# Tuning a helical minibinder against a flagellar brake protein

The site on this gammaproteobacterial flagellar brake protein poses a problem of mixed chemistry. Nonpolar side chains lie on both helices and strands, interspersed with arginines, lysine and acidic residues. A binder must cover the greasy surface while accommodating the charges around it. Ours is a 90-residue minibinder that presents two helices to the site.

Target: MAASELVLEVGDNLQLQFEGDDETRHYVKVIGYLSGRSLVVSTPVVDGHALLVSEGKSVVVRLMSGNAIVGFSVKVIVVSTRPYPHLHLSFPADVQAVTVRKALRVNLNMKASVLACLTDSSEIDTSQAAQDVTLQDMSTSGALLIAQKPLAKEGQRIAVSVRFDVADAVEEISLLAIVRNIRTERGEKVGQRYFHHGVELRLQDRAQSILVHAFVYQCIARGQTD

Starting binder: SKEKRLRKLFKYLIAFMAIQAQQFLDLINAYREFEEKVKKNGDKALEAIAEFLEEEIEEMLAEFEHFANIFVEVFKELIEVKKEEKKKKK

Every structure here, and every judgment that binding rises, falls or holds, is computed rather than measured. Each round mutates the running best and is compared with it.

Round 1. With the starting design as the baseline, Q23M/I49L sharply lowers predicted affinity. Binder Q23, in helix 1, rests against target L104, while I49, in helix 2, sits on the strand residues I69, G71 and Q96. The variant has no reliable pose, so its contacts cannot be read. Leucine branches farther from the backbone than isoleucine and may fit the strands poorly, but methionine could equally be responsible.

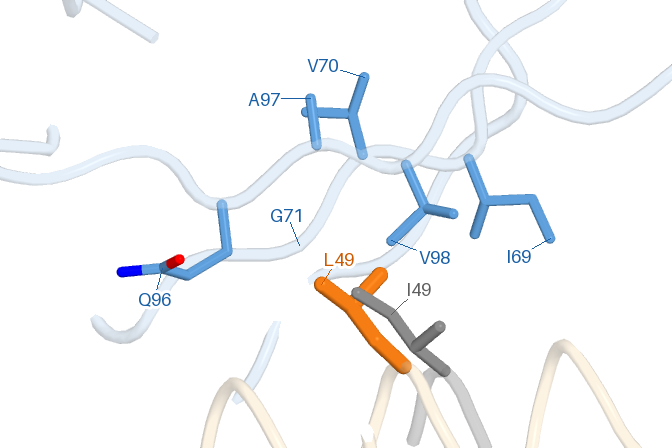
I49L beside target I69, G71 and Q96, with the old side chain gray, the new one orange and target residues blue. Only one of the repeated predictions is pictured each time, with dashes for its possible hydrogen bonds; the description keeps to bonds found in a majority of the models.

Round 2. The predicted binding verdict for I19T/A48R/E59G is much worse. Binder I19 normally contacts target L104 and Y217, A48 grazes V60 and R62, and E59 has no steady partner. The model cannot place the variant with confidence. Plausibly, threonine gives up nonpolar surface, arginine brings bulk and like charge toward target R62, and glycine weakens helix 2. The starting design stays.

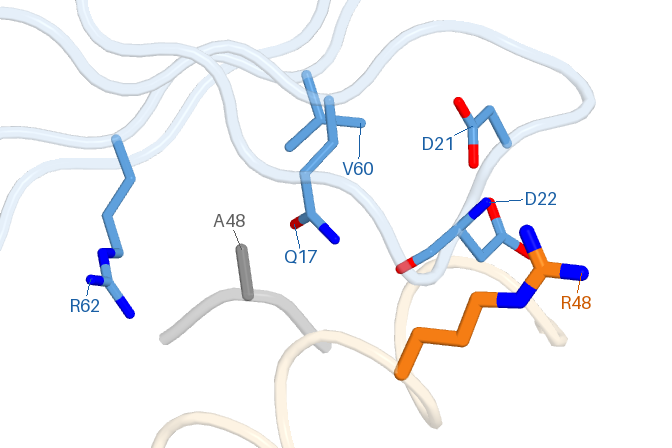
A48R near target V60 and R62, with the variant laid onto the earlier pose.

Round 3. For F16T/F52I, the computed call is worse. Binder F16 lies against target T140, H213, V216 and Y217, and F52 covers R62, M64 and I69. No dependable pose emerges, but both mutations replace a broad ring with a smaller, branched side chain that probably covers less of the target.

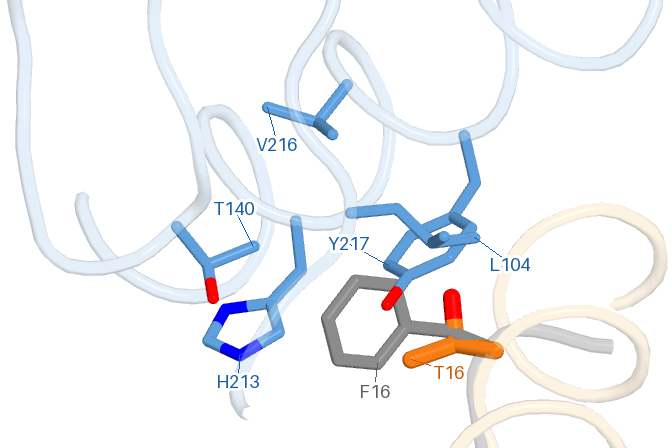
F16T among target L104, T140, H213, V216 and Y217.

Round 4. In silico, the R5H/L9F variant's affinity declines steeply. Binder R5 hydrogen-bonds to the backbone of target V166 and A167 and forms a salt bridge with E171, while L9 touches A167. Histidine lacks arginine's reach and phenylalanine needs more room than leucine. With the new pose uncertain, either explanation is conjecture.

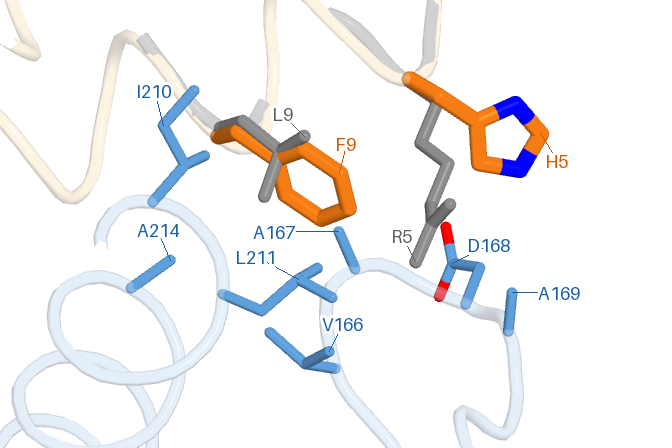
R5H and L9F near target V166, A167 and I210, with the variant laid onto the earlier pose.

Round 5. Per the model, L27F/E56M/E59N probably impairs recognition of the target. Of these binder residues, only L27 has a steady contact, with V100 in a target loop. The variant finds no convincing pose. The larger ring may crowd that loop, or removing two acids may make the binder less suited to a positively charged surface.

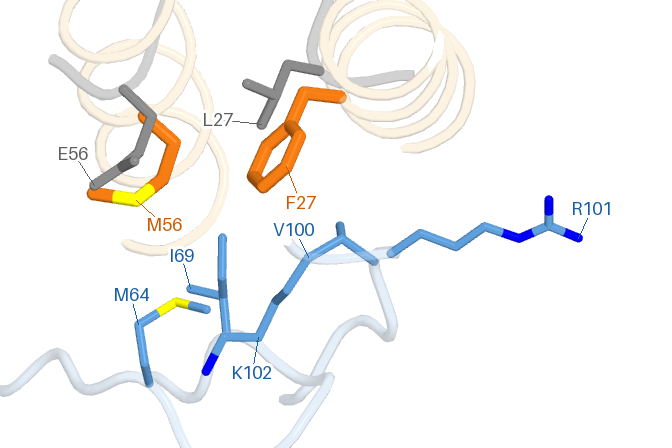
E56M and L27F near target I69, V100, R101 and K102.

Round 6. Against the running best, E55K/E73K keeps predicted affinity about at baseline. Binder E55 gives up its salt bridges to target R25 and R62, and K73 only brushes R206, with which E73 was paired. The pose shifts: binder R5 loses its polar contacts, K8 pairs with target E171, and L9 reaches A207 and I210. These gains may offset the losses, or the exposed salt bridges may be worth little. The starting design is retained.

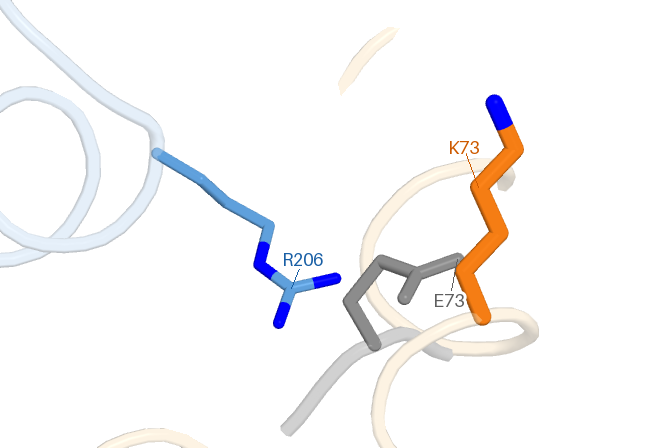
E73K next to target R206.

Round 7. For E51D/E56D/F67M, the modelled verdict is that binding worsens greatly. Binder E51 forms a salt bridge with target R25, F67 leans on H213, and E56 is not steadily engaged. The mutations shorten both acids and remove a ring, and aspartate also favors helices less than glutamate does. Without a trustworthy pose, the contacts cannot tell us which matters.

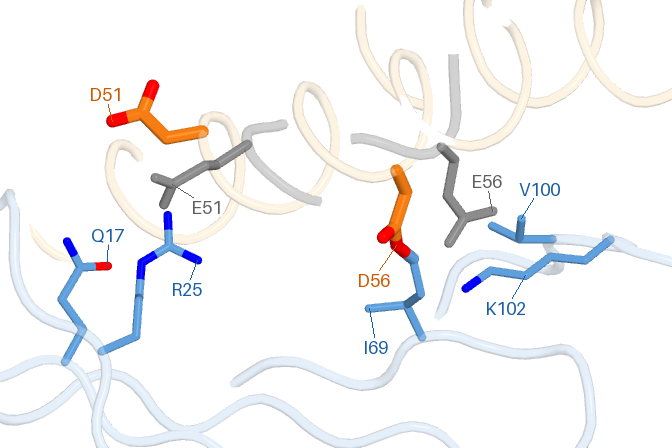
E51D and E56D with target Q17, R25, I69, V100 and K102.

Round 8. K8D/D43L/E51N gets a computed call of far worse. Binder K8 pairs with target D168, E51 pairs with R25, and D43, in the binder's loop, skims S73 and Q96. The variant's placement is unresolved. Aspartate at position 8 would face a like charge, a plausible penalty, although the other two mutations may contribute.

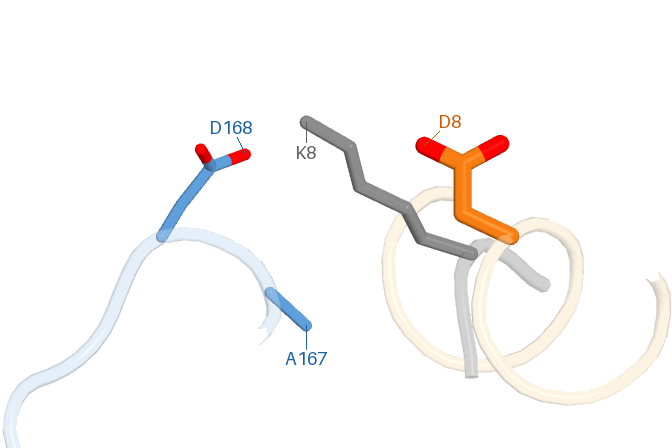
K8D near target A167 and D168, with the variant laid onto the earlier pose.

Round 9. In silico, the R5E/A30K/A45G variant's affinity improves greatly, and it becomes the running best. Binder A30 hardly reaches target V98, whereas K30 hydrogen-bonds to the backbone of T99. G45 gives up alanine's contact with target F72 and only skims the strands, and E5 drops all of arginine's steady contacts. The pose shifts, with binder K8 switching from target D168 to E171 and L9 meeting A207. The new hydrogen bond and the reseating may both help, but no mutation is tested alone. Evidently the R5 network is dispensable in this setting.

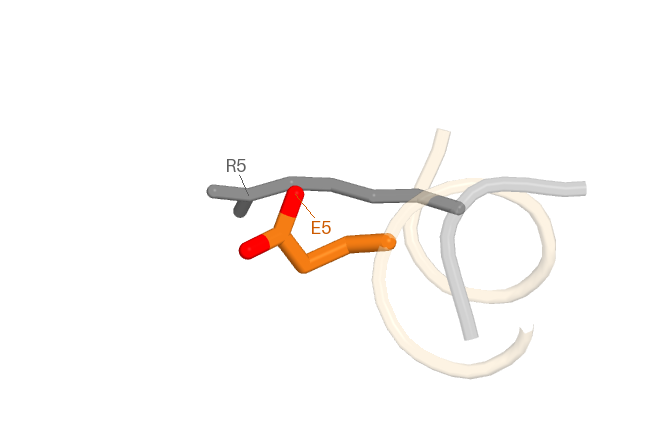
R5E, with the old binder laid onto the new pose and no target residue close enough to draw.

Round 10. Per the model, Q23V/I49V probably enhances recognition, and both mutations are carried forward. Binder position 23 moves from target Y217 to K102. I49 contacts target Q96, A97 and V98 in the preceding pose, whereas V49 lies on I69, V70, Q96 and V98. Elsewhere, binder L27 gains V100, F52 gains L63, and E51 pairs with R62. Methionine and leucine fared badly at these positions in round 1, albeit in another background, so compact valines may let the helices settle more snugly.

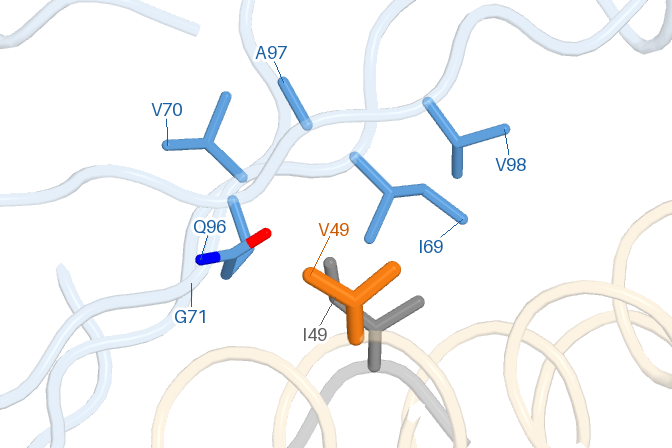
I49V against target I69, V70, Q96 and V98.

Round 11. Relative to the running best, F34W/A48G/E59D lowers predicted affinity. Binder W34 loses phenylalanine's contact with target V98, and G48 scarcely touches R62, on which alanine rests. D59 loses the salt bridge that E59 now makes with K102, probably for lack of reach. Binder V23, D26 and L27 also let go of the target's V100–K102 loop, suggesting that the disturbance spreads.

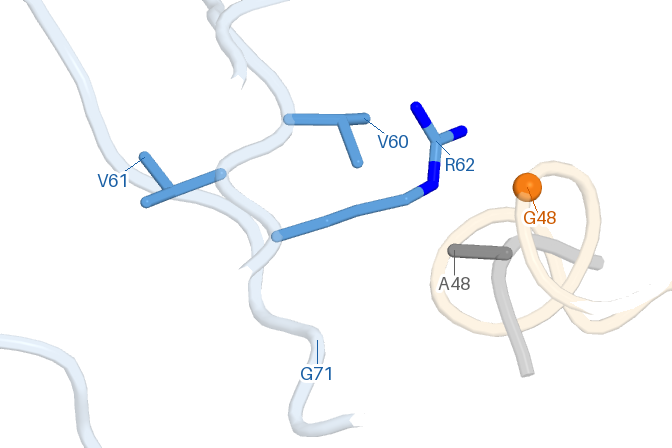
A48G beside target V60, V61, R62 and G71.

Round 12. The predicted verdict on A15K/F52K/E63I is weaker binding. Binder K15 gains contacts with target A167 and Q218, but K52 leaves the nonpolar L63, M64 and I69 patch and merely grazes R101. I63 cannot keep glutamate's hydrogen bond to target Y217. The pose shifts and the same loop contacts disappear. Although binder I19 also picks up Q218, the gains apparently fail to cover the losses.

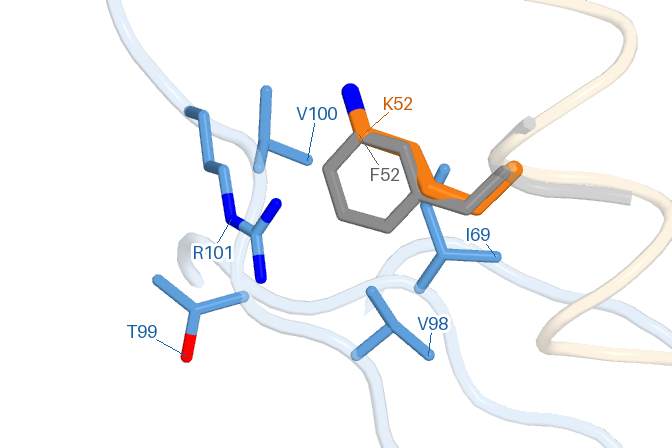
F52K near target I69, V98 and R101, with the old binder laid onto the new pose.

Round 13. For F52K/A62I, the computed call is worse. Binder K52 has no steady partner, and I62 only brushes target Q15 and M64, where alanine made no lasting contact. Again the pose shifts and the loop contacts go. F52K is shared with round 12, which suggests, without proving it, that a charged side chain is a poor substitute for the ring on this patch.

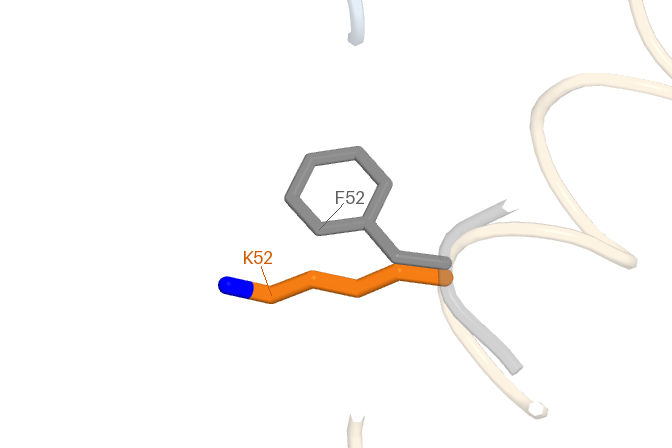
F52K, with the old binder laid onto the new pose and no target residue close enough to draw.

Round 14. In silico, the L13F/F34Y/E56S variant's affinity declines. Binder F13 keeps leucine's contact with target I210, and Y34 keeps V98 while adding a hydrogen bond to the A97 backbone. S56, however, loses glutamate's salt bridge to K102. Binder V23 gains Y217, but F52 loses L63 and E55 loses R25. The added hydrogen bond seems insufficient to compensate.

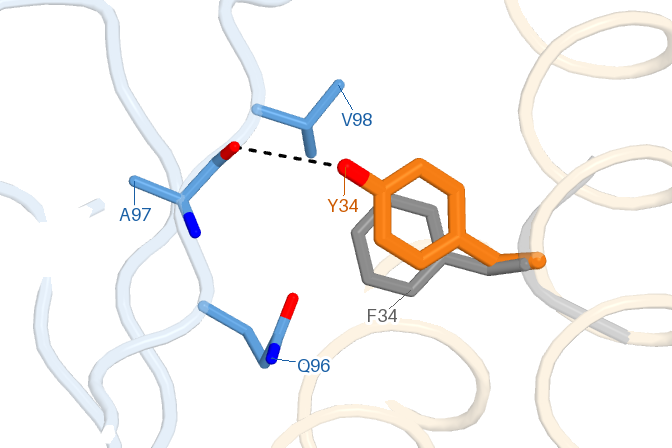
F34Y beside target Q96, A97 and V98.

Round 15. Per the model, Q22D/E51D/E73K probably leaves recognition intact, and the running best is unchanged. Binder position 22 grazes target R101 before and after. D51 loses the salt bridges to R25 and R62, K73 loses the one to R206, and K11 no longer hydrogen-bonds to the A167 backbone. As in round 6, these ion pairs appear expendable, perhaps because water competes for them.

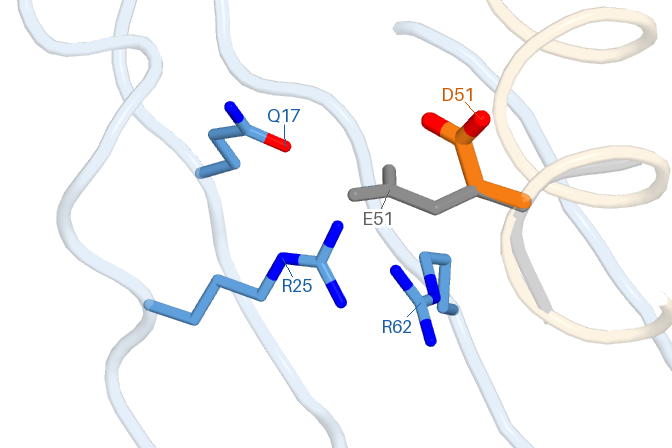
E51D near target Q17, R25 and R62.

The best design overall comes from round 10 and carries R5E/Q23V/A30K/A45G/I49V. It has a confidently modelled interface and is predicted to bind far better than the start.

Final binder: SKEKELRKLFKYLIAFMAIQAQVFLDLINKYREFEEKVKKNGDKGLEAVAEFLEEEIEEMLAEFEHFANIFVEVFKELIEVKKEEKKKKK

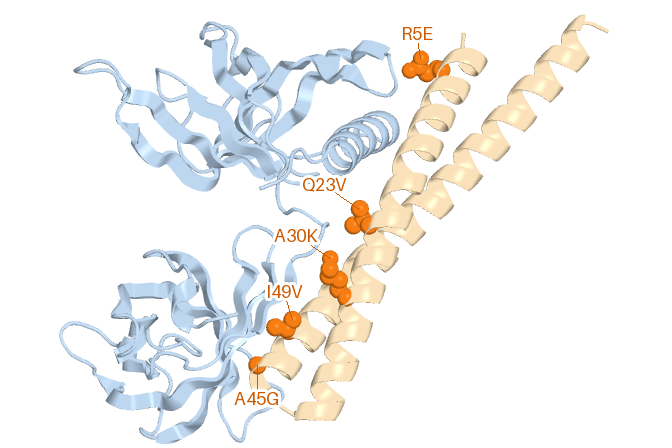
The final complex, with the target pale blue, the binder pale orange and side chains that differ from the start as orange spheres.

What does this target want? The predictions favor nonpolar coverage of two surfaces. On the target's strands, binder F52 covers L63, M64 and I69, with a compact V49 nearby and F34 on V98. On the target's helical surface, binder F16 meets H213, A214 and Y217, supported by I19 on Y217 and by L9, L13, F67 and I70 around I210.

The predictions also favor holding the target's V100–K102 loop and its approach. Binder V23 and L27 supply modest nonpolar side chains, D26 and K30 make backbone hydrogen bonds, and the long acids E56 and E59 reach K102. Elsewhere, binder E63 hydrogen-bonds to target Y217, and K8 supplies a positive charge for E171. The salt bridges from binder positions 51, 55 and 73 look more negotiable.

The changes to avoid, on these predictions, are removing the rings at binder positions 16 and 52, enlarging F34, putting an acid at 8 or an arginine at 48, and shortening or neutralizing E56 and E59. Because every mutation was tested alongside others, each of these preferences remains an inference.